Fitting a nanobody to the strand edge of a DUF5615 protein

The exposed edge of a beta strand poses two chemical problems at once. Its backbone offers hydrogen bonds that require close alignment, while the side chains around it present an uneven mix of greasy and charged surface. Here that edge belongs to a bacterial DUF5615 domain-containing protein, and the binder is a nanobody, examined through a ranked series of variants. All structures and binding outcomes are computational estimates, and none has been measured.

The target sequence is: MKIRFQADVDLNHIIVKATLRRESLIDFQSAQTANLDSLSDLEVLAVAARLGRVLVSHDRKTMPLNFSEFITQTRSSGVIIIPQNISIRAAVEDIVLIWEASEAEEWINRIHILPL

The starting nanobody is: EVQVVESGGGLVQPGGSLRLSCAASGFTFSSDKYSLGWYRQAPGNQHERVAIILENGSTYYPDSVKGRFTISRDNAKNTGYLQMNSLKSEDTAVYYCATSVRRSRILYTTYWGQGTQVTVSS

Folding the sequences together gives this model.
């Protein structure tokens, strides 16, 4: 099954737009569409999990710990962390590659800090 | 604990070939889930990924090196390779091996080598 992505509130919107420009078939939902404003990390994880989406976030400080706690009780579709110090081009290249080269099932309960 | 170390860089003429090696320790190619990539950086430029082999064995290259560079691995030697053919002056850079390895049951993170210099010059 193809991966579907969920942008976290803190994700640079240019990454979402550039990803869709590179591959328009990618399903990448905005944080606004999912009503993620003012939600905690655990609440954001719950929304993404309910939607069957891989969460894409810049939060490398707290999200890994919150994710490890979240998956003790609830199945997650996965998390990708994009560090702020990698370029937008590198982030987009990795997201497109993940979508092309892997399946949604491979990302269940997995968190990955980019780059690949 | 996880480490990768590059070797095989050097000076080569345009049109020549080099083979870079990436020796891994702290995890094993045969039993651990990982991806292995080669990156390069020339002075004044950002890192560019030139090859990656994913945990499922799939390989990917940017257009700038496609058809000239080949990534591979040898599980018995716990070593990855980058074969670089038809080298151009534009390929001059420090080349880094990087691996994304499972640190726990759920977390993957990336470890970088120190780099090896490749110089393509007449």
């Amino acid at each position: 099954m193809k991966i579907r992505f969920q942008a976290d509130v803190d994700l640079n919107h240019i990454i979402v737009k550039a990803t869709l420009r590179r591959e328009s078939l990618i399903d990448f939902q905005s944080a606004q569409t999912a009503n993620l404003d003012s939600l905690s990390d655990l609440e954001v994880l719950a929304v993404a999990a309910r939607l069957g989406r891989v969460l894409v976030s810049h939060d490398r400080k707290t999200m890994p710990l919150n994710f490890s706690e979240f998956i003790t009780q609830t199945r997650s579709s996965g998390v990708i962390i994009i560090p702020q110090n990698i370029s937008i081009r590198a982030a987009v290249e990795d997201i497109v590659l993940i979508w092309e080269a892997s399946e949604a099932e491979e990302w269940i309960n997995r968190i990955h800090i980019l780059p690949l | 604990e996880v480490q990768v170390v590059e070797s095989g860089g050097g000076l080569v003429q345009p049109g020549g070939s080099l083979r870079l090696s990436c020796a891994a320790s702290g995890f094993t190619f045969s039993s651990d889930k990982y991806s292995l990539g080669w990156y390069r950086q020339a002075p004044g430029n950002q890192h560019e990924r030139v090859a990656i082999i994913l945990e499922n064995g799939s390989t990917y290259y940017p257009d700038s090196v496609k058809g000239r560079f080949t990534i591979s691995r040898d599980n018995a030697k716990n070593t990855g390779y980058l074969q670089m053919n038809s080298l151009k002056s534009e390929d001059t850079a420090v080349y880094y091996c990087a691996t994304s390895v499972r640190r726990s049951r759920i977390l993957y993170t990336t470890y970088w080598g120190q780099g090896t210099q490749v110089t393509v010059s007449s």

Numbering runs sequentially along each chain, without an antibody scheme. In the starting model, the binder's CDR3 loop pairs with the backbone of target Ile111 and Ile113, while CDR2 and the framework meet neighbouring helical residues and the end of the target chain. Each trial makes one replacement in the template, the best design so far, and is judged against it.

The first trial, I106Y in CDR3, is predicted to strengthen binding greatly. Isoleucine and tyrosine both rest against target Phe67, Ser68, Ile71 and Ile111, and both form a backbone hydrogen bond with Ile111. Since the partners are the same, the broad aromatic ring probably covers this largely hydrophobic patch more fully. Tyr106 enters the template.

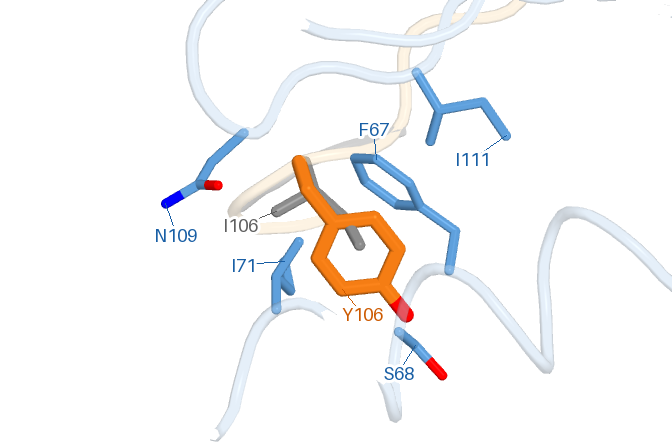
I106Y, with the old side chain in gray, the new one in orange, and target Phe67, Ser68, Ile71 and Ile111 in blue. These views use one predicted model apiece and draw its polar contacts as dashes; the text counts only contacts that most of the models share.

Further along CDR3, Y108H is expected to hurt. Histidine preserves the tyrosine's contacts with target Arg110 and His112 and its backbone bonds to Ile111 and Ile113. No partner is lost, but the smaller, more polar ring may offer a poorer packing surface. The template keeps Tyr108.

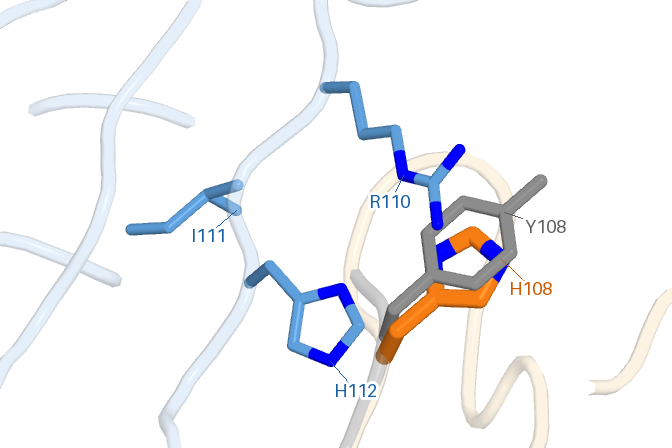
Y108H beside target Arg110, Ile111 and His112.

With R105D, also in CDR3, predicted binding is essentially unchanged. Neither arginine nor aspartate holds a lasting contact with the target, which may be why reversing the charge matters so little. Arg105 stays.

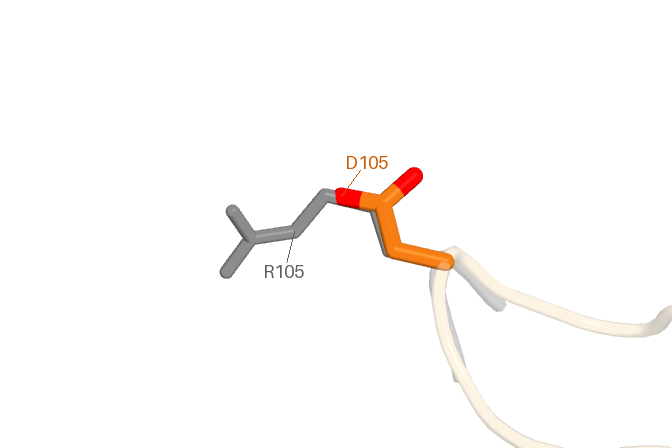
R105D, with no target residue near enough to draw.

The CDR2 replacement I52N is disfavored by the calculation. Isoleucine lies against target Leu97 and Leu116; asparagine still touches Leu97 but meets Leu116 through a hydrogen bond to its backbone. Elsewhere, several contacts appear, including a salt bridge from binder Arg49 to target Glu93, while binder Tyr60 leaves target Ala101. A hydrophobic side chain between the leucines seems worth more than these gains, and Ile52 remains.

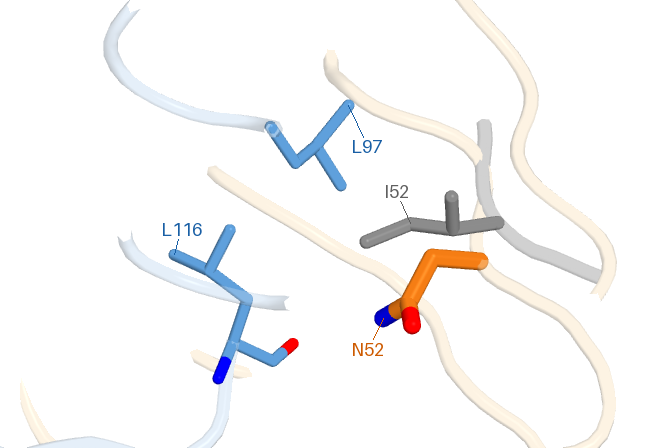
I52N with target Leu97 and Leu116.

In CDR1, Y34F leaves predicted binding about the same. Neither ring contacts the target consistently in these models, and the hydroxyl that distinguishes them appears dispensable. The template retains Tyr34.

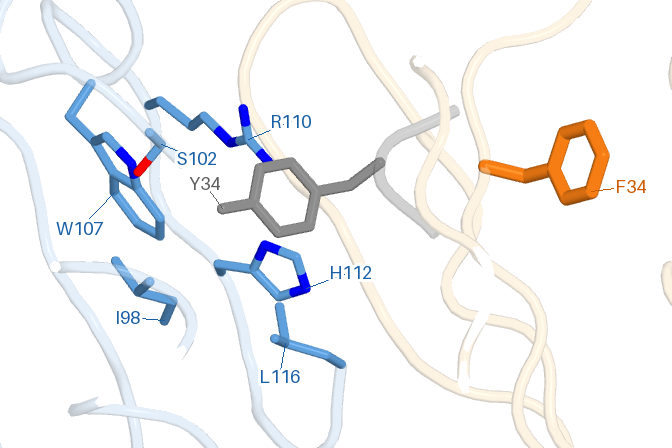
Y34F near target Trp107, Arg110, His112 and Leu116.

With S100F in CDR3, the modelled interface deteriorates sharply. Serine hydrogen-bonds to target His112, whereas the phenylalanine variant cannot be placed reliably on the target. A bulky ring may simply not fit here, though there are no trustworthy new contacts to confirm that. Ser100 is kept.

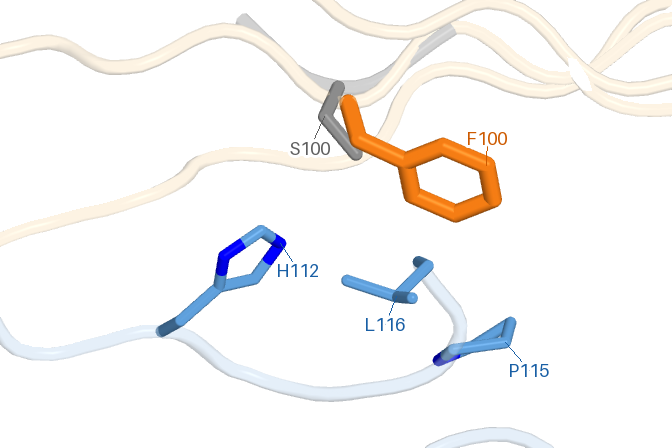
S100F laid onto the earlier design's pose, with target His112, Pro115 and Leu116.

Y106L is predicted to weaken binding severely. Leucine maintains the backbone bond to target Ile111, but of the patch that tyrosine covers, it packs against only Ile71. Binder Ile52 also loses target Leu97, while binder Asn56 gains a hydrogen bond to the backbone of target Ala101. Hydrophobicity alone appears insufficient without the shape to span the patch, and Tyr106 stays.

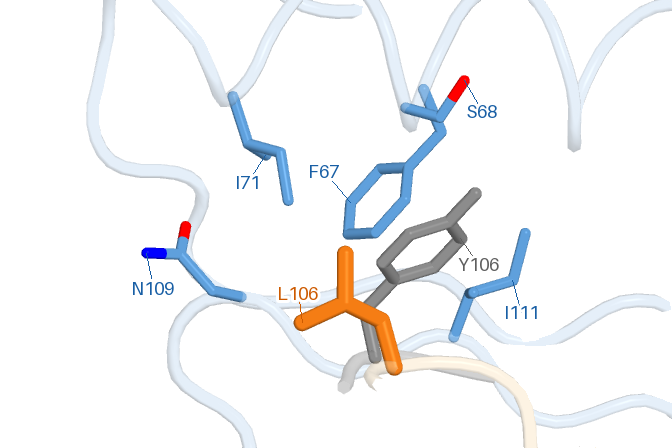
Y106L with target Phe67, Ser68, Ile71 and Ile111.

The CDR3 replacement T109E is expected to help. Threonine only grazes target Ile113. The longer glutamate lies against it and forms a salt bridge with target Arg60, so both its carbon stem and its charged tip could contribute. Glu109 is carried forward.

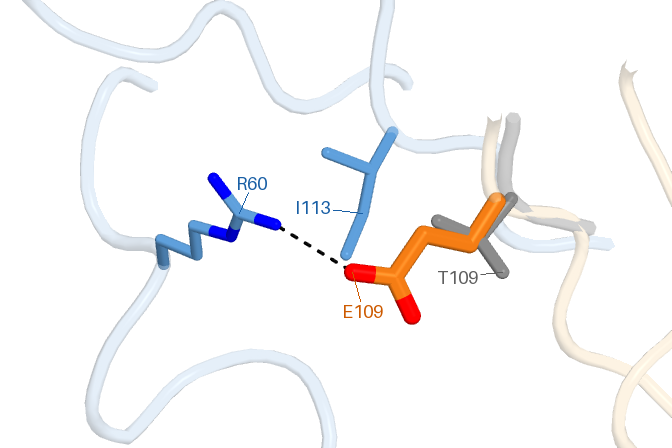
T109E beside target Arg60 and Ile113.

With L107M, predicted binding is reduced. This CDR3 leucine sits on target Ile111 and Ile113, while methionine keeps Ile111 and exchanges Ile113 for Pro64. A branched side chain may fit the strand more snugly than a flexible, unbranched one. Leu107 remains.

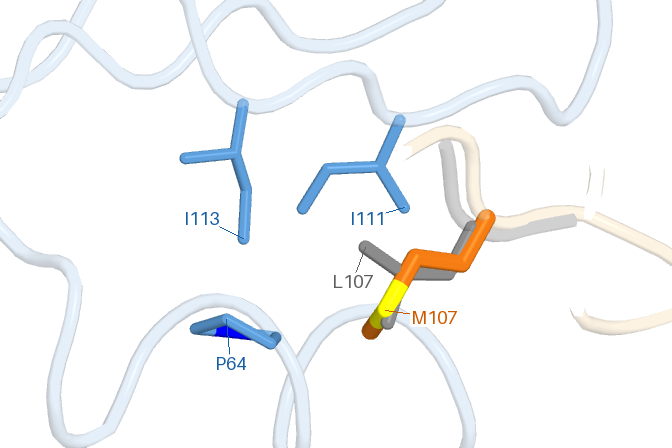
L107M among target Pro64, Ile111 and Ile113.

Y106R is disfavored by the calculation. The backbone bond to target Ile111 survives, but arginine leaves the hydrophobic patch to lie against target Asn109 and hydrogen-bond to its backbone. Binder Arg105 meanwhile picks up target Ser68. These contacts may partly compensate for the missing ring, making the setback milder than with leucine. The template keeps tyrosine.

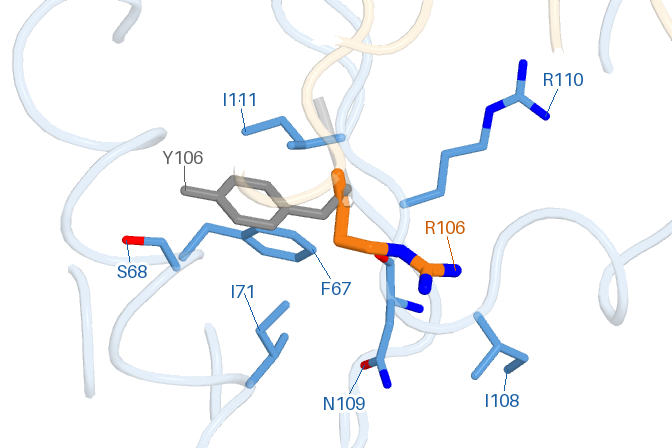
Y106R with target Phe67, Ser68, Ile71, Asn109 and Ile111.

S100T is predicted to weaken binding. In this comparison, serine and threonine both merely brush target His112 and Leu116, so the contacts do not explain the difference. Taken with the phenylalanine trial, it suggests little room even for an extra methyl group. Ser100 stays.

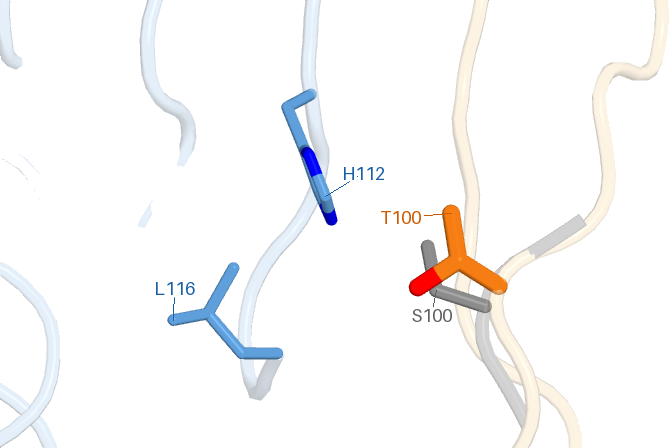
S100T next to target His112 and Leu116.

With S35Y in CDR1, the modelled interface deteriorates. Serine scarcely reaches target Leu116, whereas tyrosine presses against His112 and Leu116 and hydrogen-bonds to Arg110. The added contacts do not account for the loss, although fitting in the ring could carry a cost of its own. Ser35 is retained.

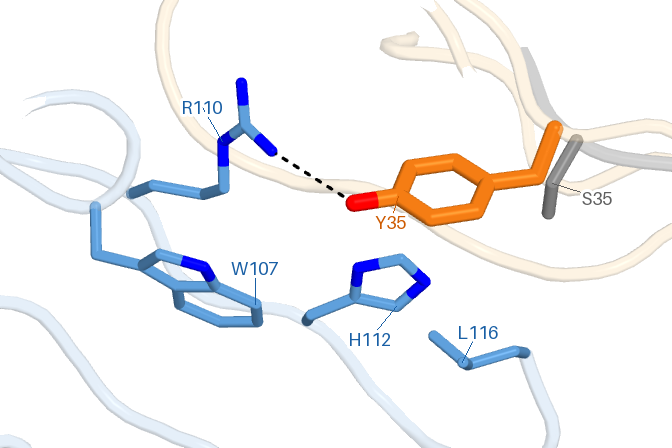
S35Y with target Trp107, Arg110, His112 and Leu116.

Another CDR1 replacement, K33L, is favored by the calculation. Neither lysine nor leucine has a persistent target partner. Elsewhere, binder Glu55 comes close to the similarly charged target Glu106, and binder Glu109 loses its salt bridge to target Arg60. Neither shift explains a gain, and an indirect effect on loop shape is only a possibility. Leu33 joins the template.

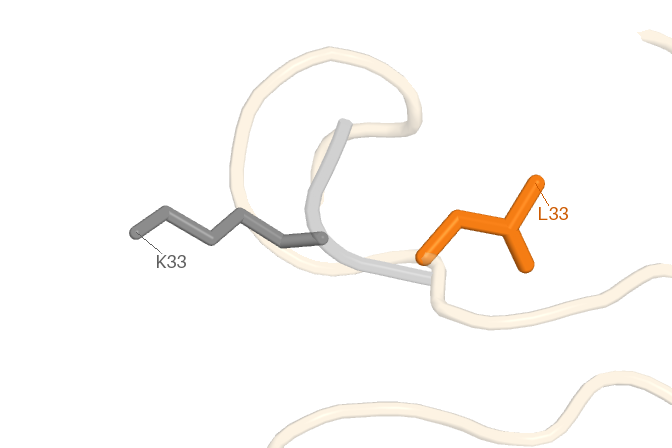
K33L, with no target residue within drawing distance.

G57R in CDR2 makes no appreciable difference to predicted binding. Glycine has no stable contact with the target, and arginine finds none despite its length and charge. Gly57 remains.

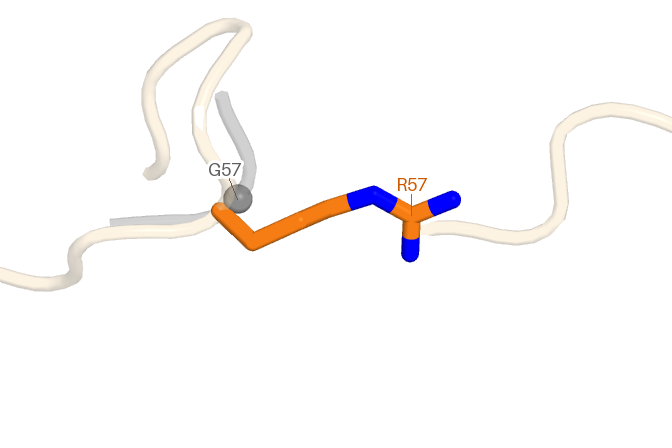
G57R, with no target residue close enough to show.

Repeated on the template that now carries Leu33 and Glu109, Y106L is again expected to hurt badly. Leucine holds on to target Ile71 and the backbone bond but gives up packing against Phe67, Ser68 and Ile111. The preference for tyrosine thus holds in both backgrounds, and it stays.

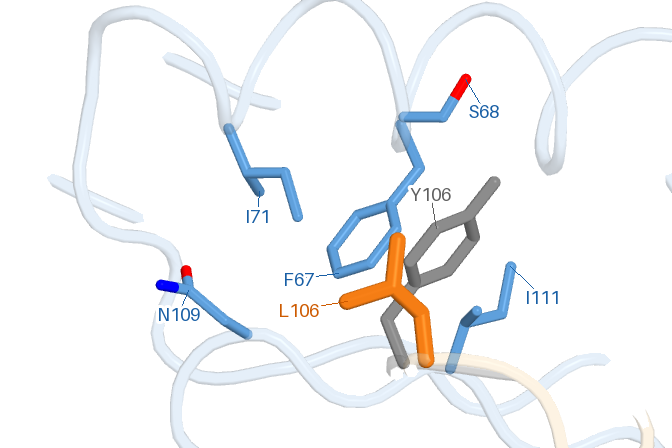
Y106L in the updated template, with target Phe67, Ser68, Ile71 and Ile111.

With E109Y, predicted binding is reduced. Both side chains lean on target Ile113, and the salt bridge is already absent from this template, so the contacts offer no clear cause. Glutamate's advantage over both threonine and tyrosine might reflect a longer-range attraction to target Arg60. Glu109 is kept.

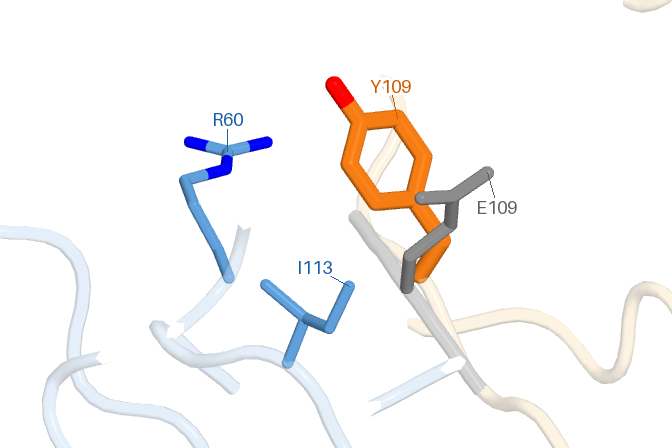
E109Y beside target Arg60 and Ile113.

Y34D is strongly disfavored by the calculation. In the current template, binder Tyr34 does rest against target His112 and Leu116. Aspartate trades that packing for a salt bridge to target Arg110. Given the earlier tolerance for phenylalanine, the ring is probably what matters, and a charge pair seems a poor substitute. Tyr34 stays.

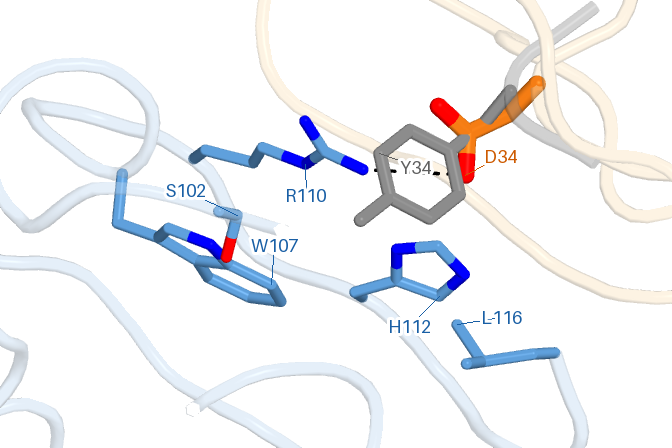
Y34D with target Trp107, Arg110, His112 and Leu116.

Tried in this template, S100F is once more predicted to weaken binding drastically. Serine here nestles against target Leu116, while the variant yields no dependable bound arrangement. Crowding is again a plausible cause, and Ser100 remains.

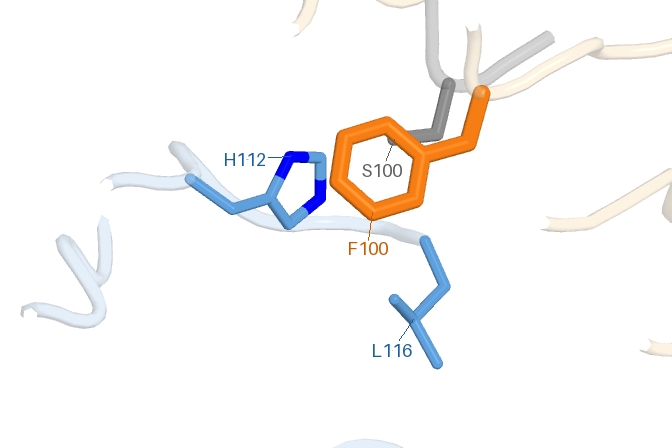
S100F superimposed on the earlier design's pose, with target His112 and Leu116.

The best design overall combines K33L, I106Y and T109E. Its predicted binding is far better than that of the starting nanobody, and its interface is modelled with confidence.

Its sequence is: EVQVVESGGGLVQPGGSLRLSCAASGFTFSSDLYSLGWYRQAPGNQHERVAIILENGSTYYPDSVKGRFTISRDNAKNTGYLQMNSLKSEDTAVYYCATSVRRSRYLYETYWGQGTQVTVSS

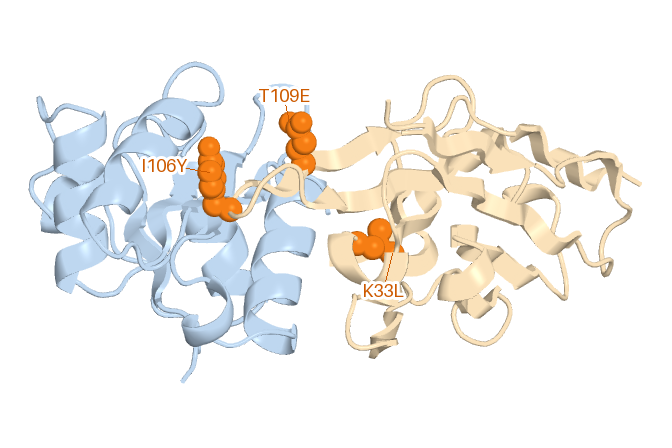
The whole final complex, with the target in pale blue, the binder in pale orange, and the side chains changed by K33L, I106Y and T109E as orange spheres.

For this target, the predictions favor a CDR3 that pairs with the backbone of target Ile111 and Ile113 and covers the surface around them. On the binder, that means tyrosine at 106 for the hydrophobic patch, branched leucine at 107, tyrosine at 108 and acidic glutamate at 109. Around target Leu116, they favor an aromatic ring at binder position 34, hydrophobic isoleucine at 52 and small serines at 35 and 100. Leucine is preferred to lysine at 33 for reasons the contacts leave open.

Other binder residues complete the modelled interface but were never varied: Tyr39 bonds to the backbone of target Leu116, Arg49 pairs with target Asp94, Tyr60 covers target Leu97 and Ala101, and Thr110 and Trp112 meet target Pro115. The calculations argue against adding bulk at binder positions 35 and 100, removing the ring at 34 or 106, and giving up hydrophobic packing for a new hydrogen bond or salt bridge.